Reading a binder interface one edit at a time: a minibinder on a DUF4443 domain-containing protein

The most distinctive residue of this site is a phenylalanine on a target helix, a flat, greasy ring that several binder side chains share. Around it lie an arginine one helical turn further on, a short strand, and loops that mix greasy and polar residues. The target is a DUF4443 domain-containing protein from the archaeon Candidatus Woesearchaeota, and the binder is a minibinder of 63 residues. The structures were modelled, and each verdict on binding was computed from how a structure prediction model scored the interface; nothing here was measured.

Target sequence: MVGNISNFSNYDLLRAFLLIKEPVSREKLSSELELGEGTIRTILDILKDNNLISSKRQGHFLSEKGTIFLNNLRESIEGPKRISYDQLHPKLKKAALLVKNCNKQISFKERDIAIKNSAEAALLFRFDKNLFLPQAEQDIIDTSQLNYLFQYKKNDLLIITFADSYRVTENSALAVCMELSSFILKDWQSHLS
Starting binder sequence: SLEEELFRILRRPDLPPPIREAFRRFAREFLFSAPPGGRRRRQREFARFKRGYREALRRERRR

Folding the sequences together gives this model.
């Protein structure tokens, strides 16, 4: 059976962009992003055509426009970061994403967005002095493994997604993030025209 | 809702520690994971777990 491994999403484009902080090869991007090298070439062409990256001998790196955009994004998010966490689905892969200063009310809707994007599970924590579950009882989840992942500030939101691949964990976490802050999605899409 | 009923059980002050921890483990997976087979299967899984919980309480009281 022939699979279509060249397919990728807007979240895959963003994942690739976030990874190009310093010169990086196509081979490293392919392995890290869990995408075929043909797909990586297409992604890099799109980023170049939109003036977000450039190429030199050392590999691919951010352009001036790309650097400004990345700095703006990092005012709103940190990660995604691949983590270990054994309170839930200890055998699945996990990624953490921090949404800075998120004042939105959190319910199980955000878990459902991650699941719609193929995650097996999702946890959302808010920070106020400690990490806590805004949608559930506090004492059902131990947060001790999570306390050192980021430098938390009041009203930061921690998203953790669980899946069989890092690609799915990172894509689903970004999907939740973009639902929580629609301006990030519109800003990202405006750079891809 | 099922989530509200689950939290009500977890708040009971008379749960023996092994039973409370078993219920926390169920709750972590039940609340945050993709529901296989939709809402009706979720309700059946919860009902099955409640029957086991009631039996475990009866055994604990006979000690």

The phenylalanine is Phe108 of the target, and the arginine is Arg111. In the starting model, the binder laid helix 1 and helix 2 across the site. Phe32 on helix 2 sat on Phe108, while its backbone paired with that of Ala122 on the target strand. Below, each mutant is compared with the incumbent, the best design so far. An edit was carried forward only when its mutant replaced the incumbent.

The first mutant carried F7L. Phe7, on binder helix 1, had packed on the target's Ala136. The edit was predicted to make the binder bind the target better, so F7L was kept. Leu7 still touched Ala136 and now reached Phe108 as well. A likely reason is that the smaller, flexible leucine suited this greasy spot better than a rigid ring.

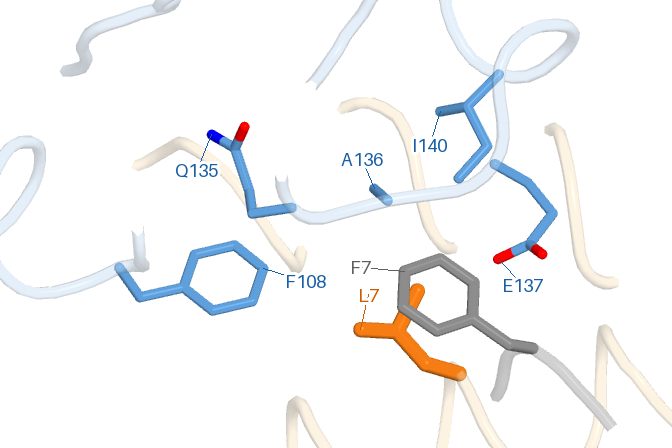
Close-up of F7L, with the old side chain in gray, the new one in orange and target residues, including Phe108 and Ala136, in blue. Throughout, dashed lines are the polar contacts of just the one model drawn; the discussion ignores those that don't recur across predictions.

The next mutant combined L10P on helix 1 with L31M on helix 2. Leu10 had touched the target's Ile140; Leu31 had packed on Phe108, and its backbone hydrogen-bonded to Arg111. Together, the edits rendered the modelled binder about as sticky as before, and the incumbent stayed. Pro10 lost its contact, whereas Met31 held on to Phe108 and Arg111 and added Ile140. Perhaps the loss and the gain offset each other, but the pair cannot be separated.

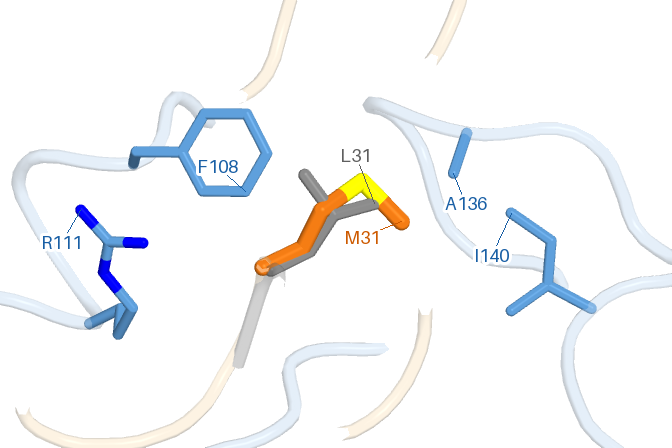
Close-up of L31M, with the target's Phe108, Arg111 and Ile140 among the residues drawn.

R24K and F32M came next, both on helix 2. Arg24 had packed on the target's Asp139 and Ile140 and formed a salt bridge with Asp139. Phe32 had covered Phe108, Leu123, Leu133, Gln135 and Ile141. Seemingly, this mutant's predicted affinity was lower than the incumbent's, and neither edit was kept. Lys24 made only light contact, without the salt bridge. Met32 kept Leu123 and the backbone pairing but left Phe108 for residues such as Leu88 and His89. Losing the aromatic ring beside Phe108 may have hurt, though the blame could be shared.

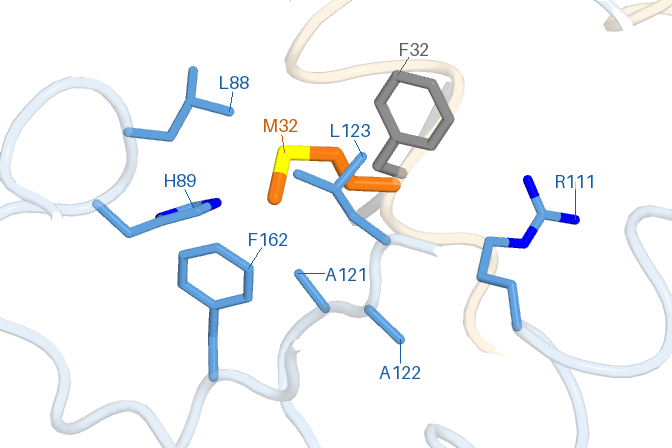
Close-up of F32M, with the target's Leu88, His89, Leu123 and Phe162 among the residues drawn.

The following mutant returned to helix 1 with L7R. Leu7 had been touching Phe108 and Ala136. Predicted affinity went down, and by a large margin, so the edit was dropped. Arg7 lost both contacts and instead hydrogen-bonded to the target's backbone at Gln135. A charged side chain was probably a poor replacement for a greasy one beside Phe108.

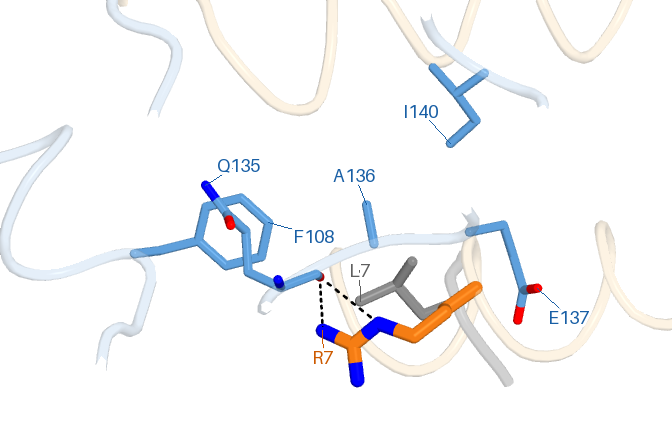
Close-up of L7R, with the target's Phe108, Gln135 and Ala136 among the residues drawn.

S33N changed the loop after helix 2, where Ser33 had hydrogen-bonded to the target's His89. The edit was predicted to make the binder bind worse, and serine stayed. Asn33 kept the hydrogen bond and even packed on His89, but neighboring Phe32 lost Phe108 and Ile141. The larger side chain may have disturbed its neighbor.

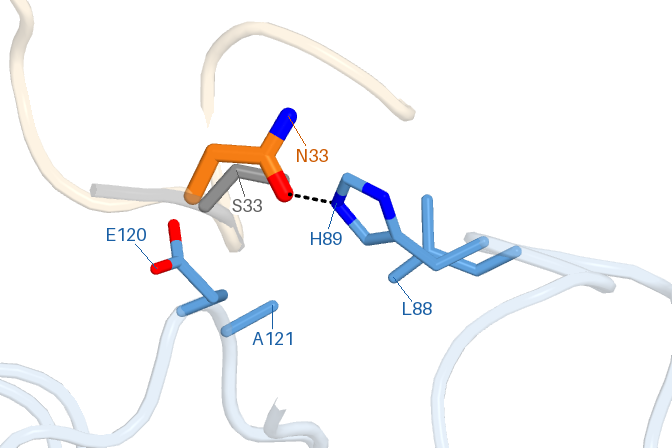
Close-up of S33N, with the target's Leu88, His89, Glu120 and Ala121 drawn.

Another mutant paired R24L with R41A. Arg24 still had its salt bridge with Asp139 and its packing on Asp139 and Ile140; Arg41, on helix 3, touched nothing on the target. The edits rendered the modelled binder stickier toward the target, and both were carried forward. Leu24 kept the packing without the salt bridge, while the binder's Arg20 formed a new one with Asp139. Greasy leucine plausibly suited Ile140, but the mutant does not isolate that from R41A.

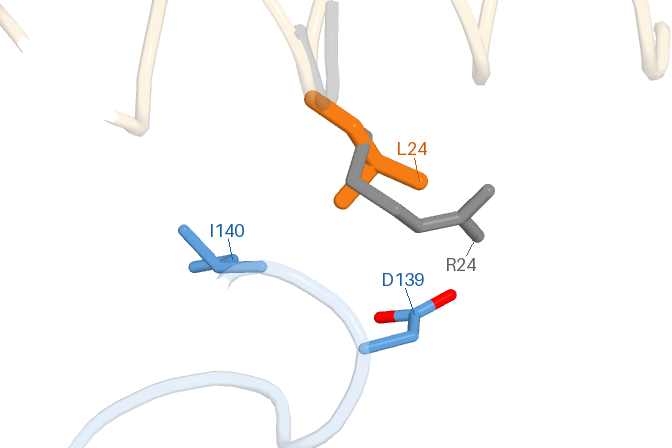
Close-up of R24L, with the target's Asp139 and Ile140 drawn.

A22E altered a helix 2 residue that had no contact with the target. Seemingly, the mutant's predicted affinity was about the same as the incumbent's, which stayed in place. Glu22 made no contact either. Leu10, Leu24 and Glu29 each lost a contact elsewhere, and the model does not explain why this cost so little.

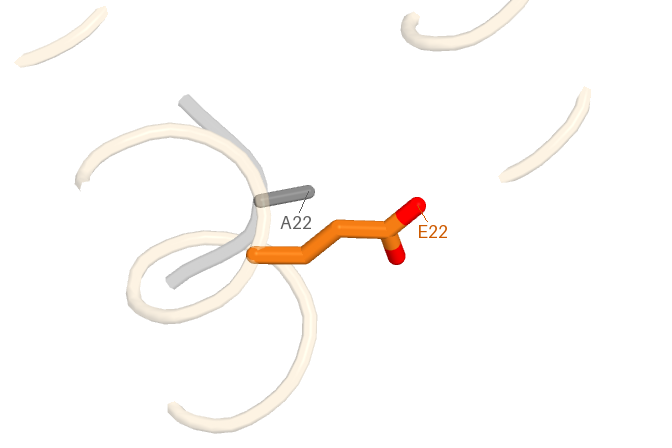
Close-up of A22E, with no target residue close enough to be drawn.

E3R and L10F then changed helix 1 together. Glu3 had packed on Phe108 and formed a salt bridge with Arg111, while Leu10 had touched Ile140. Predicted affinity went down steeply, and both edits were discarded. Arg3 stayed on Phe108 but now placed like charge near Arg111. Phe10 spread over Glu137, Asp139 and Ile140, yet Leu7 lost both of its contacts. Swapping attraction for repulsion at Arg111 was likely part of the harm, though L10F may have contributed.

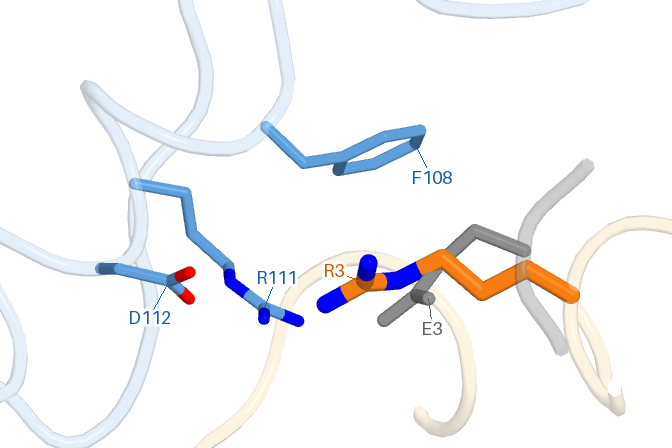
Close-up of E3R, with the target's Phe108, Arg111 and Asp112 drawn.

The next mutant held L31A and, in the loop, A34L. Leu31 had packed on Phe108, with its backbone bonded to Arg111. Ala34 had touched Ile115 and Glu120, and its backbone paired with that of Glu120. The edits were predicted to make the binder bind much worse, and the incumbent stood. Ala31 kept only its backbone hydrogen bond; Leu34 kept the pairing and Ile115 but not its packing on Glu120. Alanine was probably too small to cover Phe108, though A34L may also have done damage.

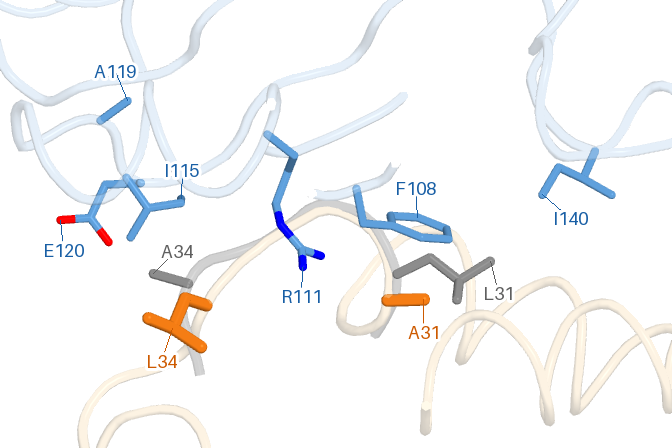
Close-up of L31A and A34L, with the target's Phe108, Arg111, Ile115 and Glu120 among the residues drawn.

P36R lay further along the same loop, where Pro36 had no target contact. The edit rendered the modelled binder about as sticky as the incumbent, and it was not kept. Arg36 touched nothing on the target, which fits a position outside the interface.

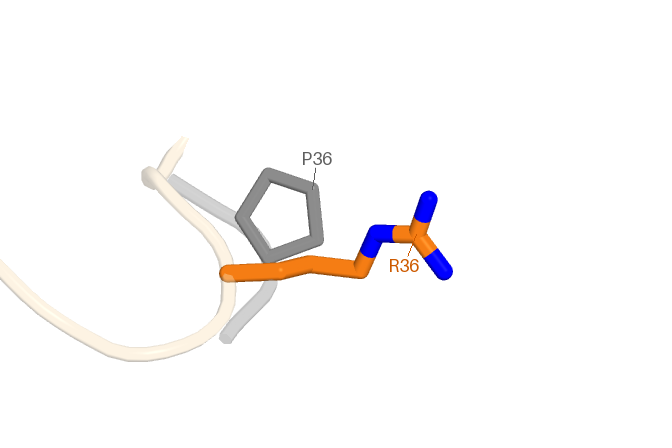
Close-up of P36R, with no target residue close enough to be drawn.

L24Q and S33M were then combined. Leu24 had packed on Asp139 and Ile140, and Ser33 had its hydrogen bond to His89. Seemingly, this mutant's predicted affinity was far lower than the incumbent's, so neither edit survived. Gln24 only grazed Ile140, and Met33 packed on His89 without the hydrogen bond. Arg20 also lost its salt bridge. Each edit may have mismatched its neighbor, one too polar and the other too greasy, but their shares are unknown.

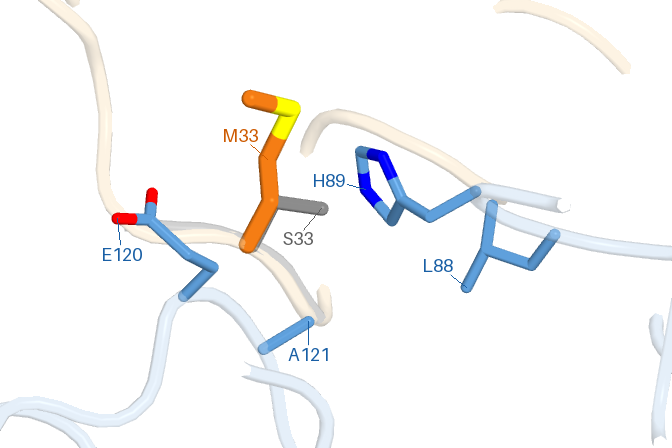
Close-up of S33M, with the target's Leu88, His89, Glu120 and Ala121 drawn.

Position 7 came up again in a mutant with L7W and L24V. Leu7 had touched Phe108 and Ala136; Leu24 had touched Asp139 and Ile140. Predicted affinity went down, and the incumbent was retained. Trp7 spread over Ala136, Glu137, Gln138 and Ile140 but lost Phe108, while Val24 kept only Ile140. Tryptophan's bulk may have been the trouble, though the smaller valine could also have counted.

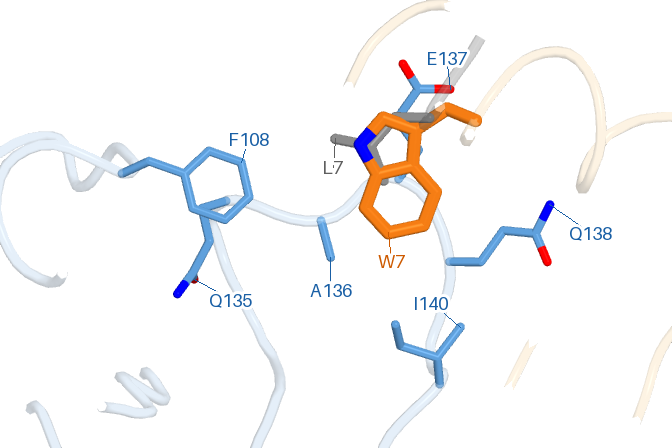
Close-up of L7W, with the target's Phe108, Ala136, Gln138 and Ile140 among the residues drawn.

L7H and L10M gave another version of helix 1. Leu7 had the same two contacts, and Leu10 rested on Ile140. The edits were predicted to make the binder bind much worse, and they were dropped. His7 kept Ala136 but lost Phe108; Met10 kept Ile140 and added Glu137. The more polar histidine was probably a weaker match for this greasy spot, though L10M was not tested alone.

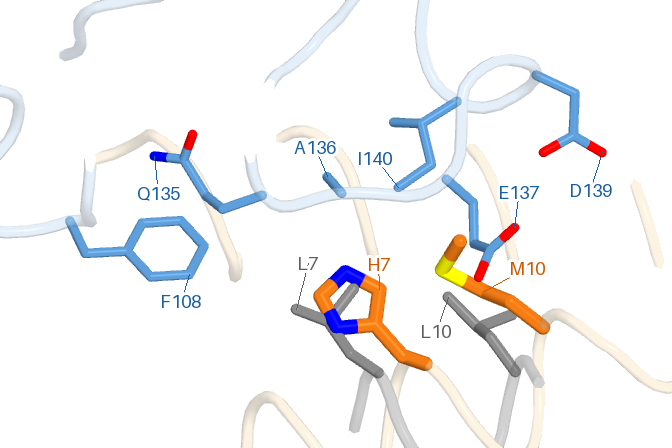
Close-up of L7H and L10M, with the target's Phe108, Ala136, Glu137 and Ile140 among the residues drawn.

L24I and F32T both fell on helix 2. Leu24 had packed on Asp139 and Ile140, and Phe32 on Phe108, Leu123, Leu133 and Ile141. The edits rendered the modelled binder less sticky toward the target, and the incumbent stayed. Ile24 made only slight contact with Ile140. Thr32 kept Leu123 and the backbone pairing with Ala122 but lost the rest. Threonine was probably too small to replace the ring, although L24I may have added to the loss.

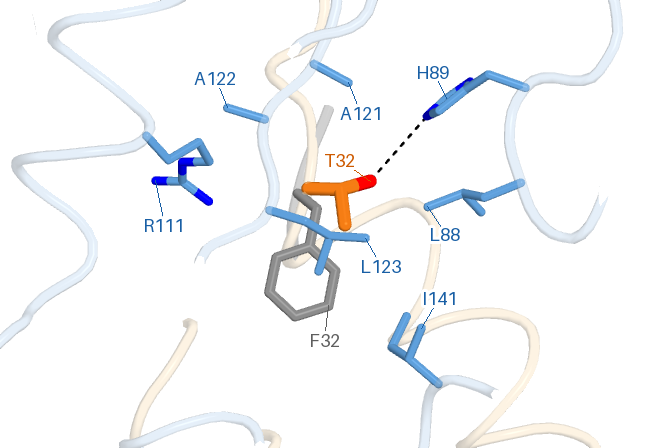
Close-up of F32T, with the target's Ala122, Leu123 and Ile141 among the residues drawn.

R11M on helix 1 was joined by G52S on helix 3. Arg11 had packed on the target's Glu137 and formed a salt bridge with it; Gly52 had touched nothing. Seemingly, the mutant's predicted affinity was higher than the incumbent's, and both edits were carried forward. Met11 packed on Gln138 and Ile140, while Ser52 still made no contact. Arg20 traded its salt bridge for a hydrogen bond to the backbone of Asp139. The new greasy contact with Ile140 may have outweighed the lost charge pair, but G52S was never separated from it.

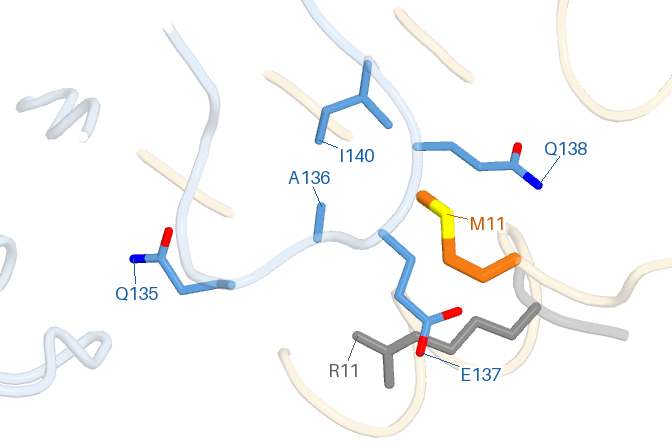
Close-up of R11M, with the target's Glu137, Gln138 and Ile140 among the residues drawn.

R28I and F32S followed on helix 2. The side chain of Arg28 had hydrogen-bonded to the backbone of Ile140 and packed on Ile141; Phe32 had covered Phe108, Leu123, Leu133 and Ile140. Predicted affinity went down, so both edits were left behind. Ile28 packed on Leu88 and Ile141 without the hydrogen bond. Ser32 bonded to His89 and kept Leu123, but abandoned Phe108. A small polar side chain probably could not stand in for the ring, though losing Arg28 may also have mattered.

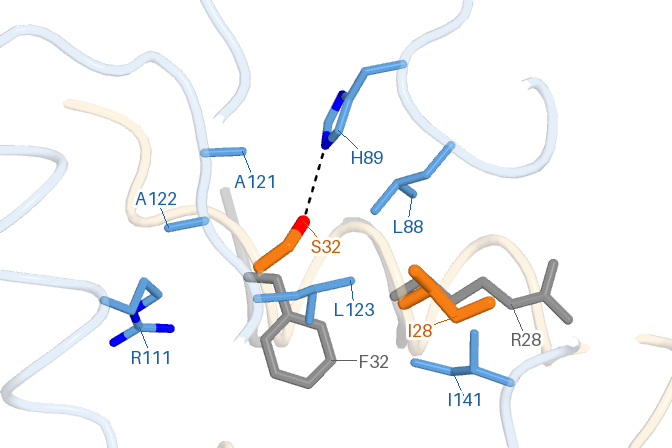
Close-up of R28I and F32S, with the target's Leu88, His89, Leu123 and Ile141 among the residues drawn.

L7F restored the original phenylalanine in the updated binder, where Leu7 had touched Phe108 and Gln135. The edit was predicted to make the binder bind worse, and leucine stayed. Phe7 touched Phe108, Ala136 and Ile140, so a count of neighbors does not explain the result. Its larger, stiffer ring may simply have fitted less well.

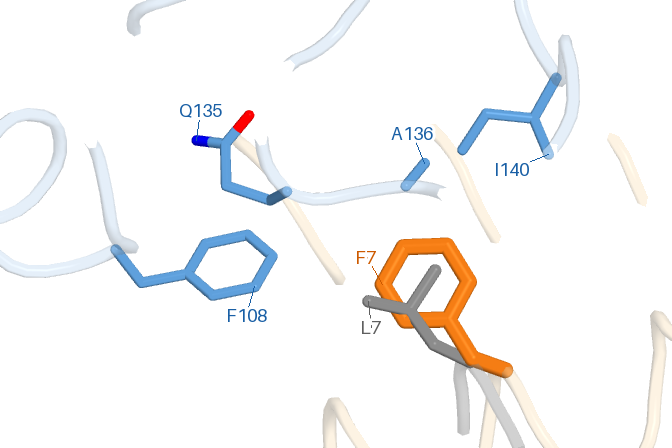
Close-up of L7F, with the target's Phe108, Gln135, Ala136 and Ile140 drawn.

I9L and E29R formed another pair. Ile9 on helix 1 had no target contact, and Glu29 on helix 2 only brushed Leu88. The edits rendered the modelled binder about as sticky as the incumbent, and neither was kept. Leu9 still touched nothing and Arg29 still only brushed Leu88, which fits two positions at or beyond the rim.

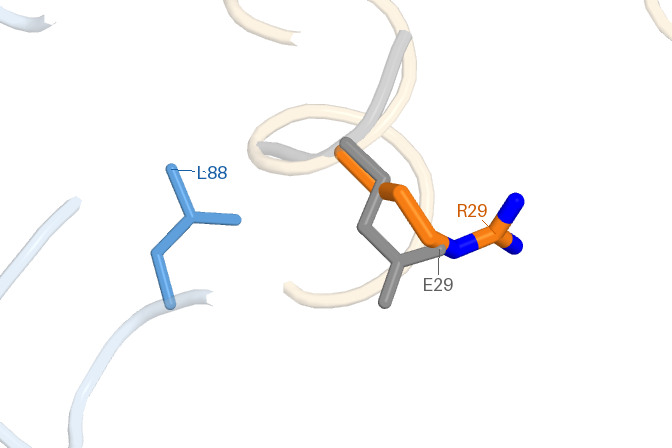
Close-up of E29R, with the target's Leu88 drawn.

The overall best was therefore the mutant that brought in R11M and G52S, on top of F7L, R24L and R41A. It was predicted to bind far better than the starting design.

Final binder sequence: SLEEELLRILMRPDLPPPIREAFLRFAREFLFSAPPGGRRARQREFARFKRSYREALRRERRR

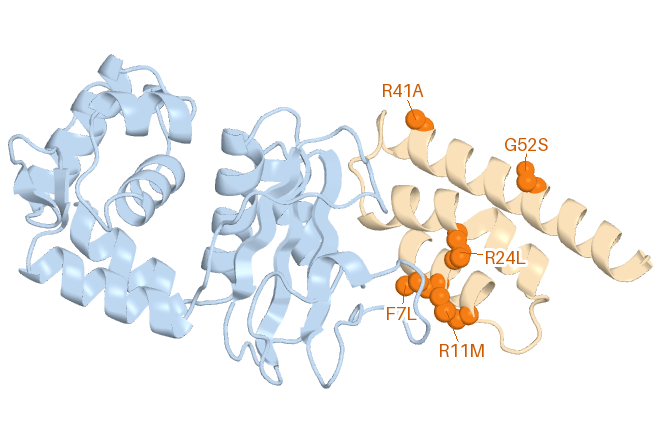
The whole final complex, with the target in pale blue, the binder in pale orange and the side chains that differ from the start as orange spheres.

What this target wants, as far as the predictions favor anything, is a greasy center with selected polar contacts around it. Position 7 carried the clearest lesson: leucine was favored over phenylalanine in both directions, and arginine alone was strongly disfavored. Tryptophan and histidine also fared poorly there, though in paired edits. Position 32 favored phenylalanine, which covers Phe108 and Leu123; methionine, threonine and serine all appeared in weaker mutants, each alongside another edit. Position 31 needs a side chain long enough to reach Phe108. Leucine served, methionine was tolerated in a pair, and alanine appeared in a much weaker one.

Near Ile140, the predictions favored leucine at 24 and methionine at 11, although each arrived with a second edit. Among polar positions, Ser33 suits His89, and even asparagine was disfavored there. Glu3 suits Arg111, so positive charge is best avoided at that spot. Arg20 and Arg28 offer useful polar contacts to the loop around Asp139 and Ile140, though Arg20 was never edited and Arg28 only in a pair. Positions 22 and 36 tolerated change but offered no predicted gain. The broad advice is to match size as well as greasiness around Phe108, and to keep charge for places where the target can answer it.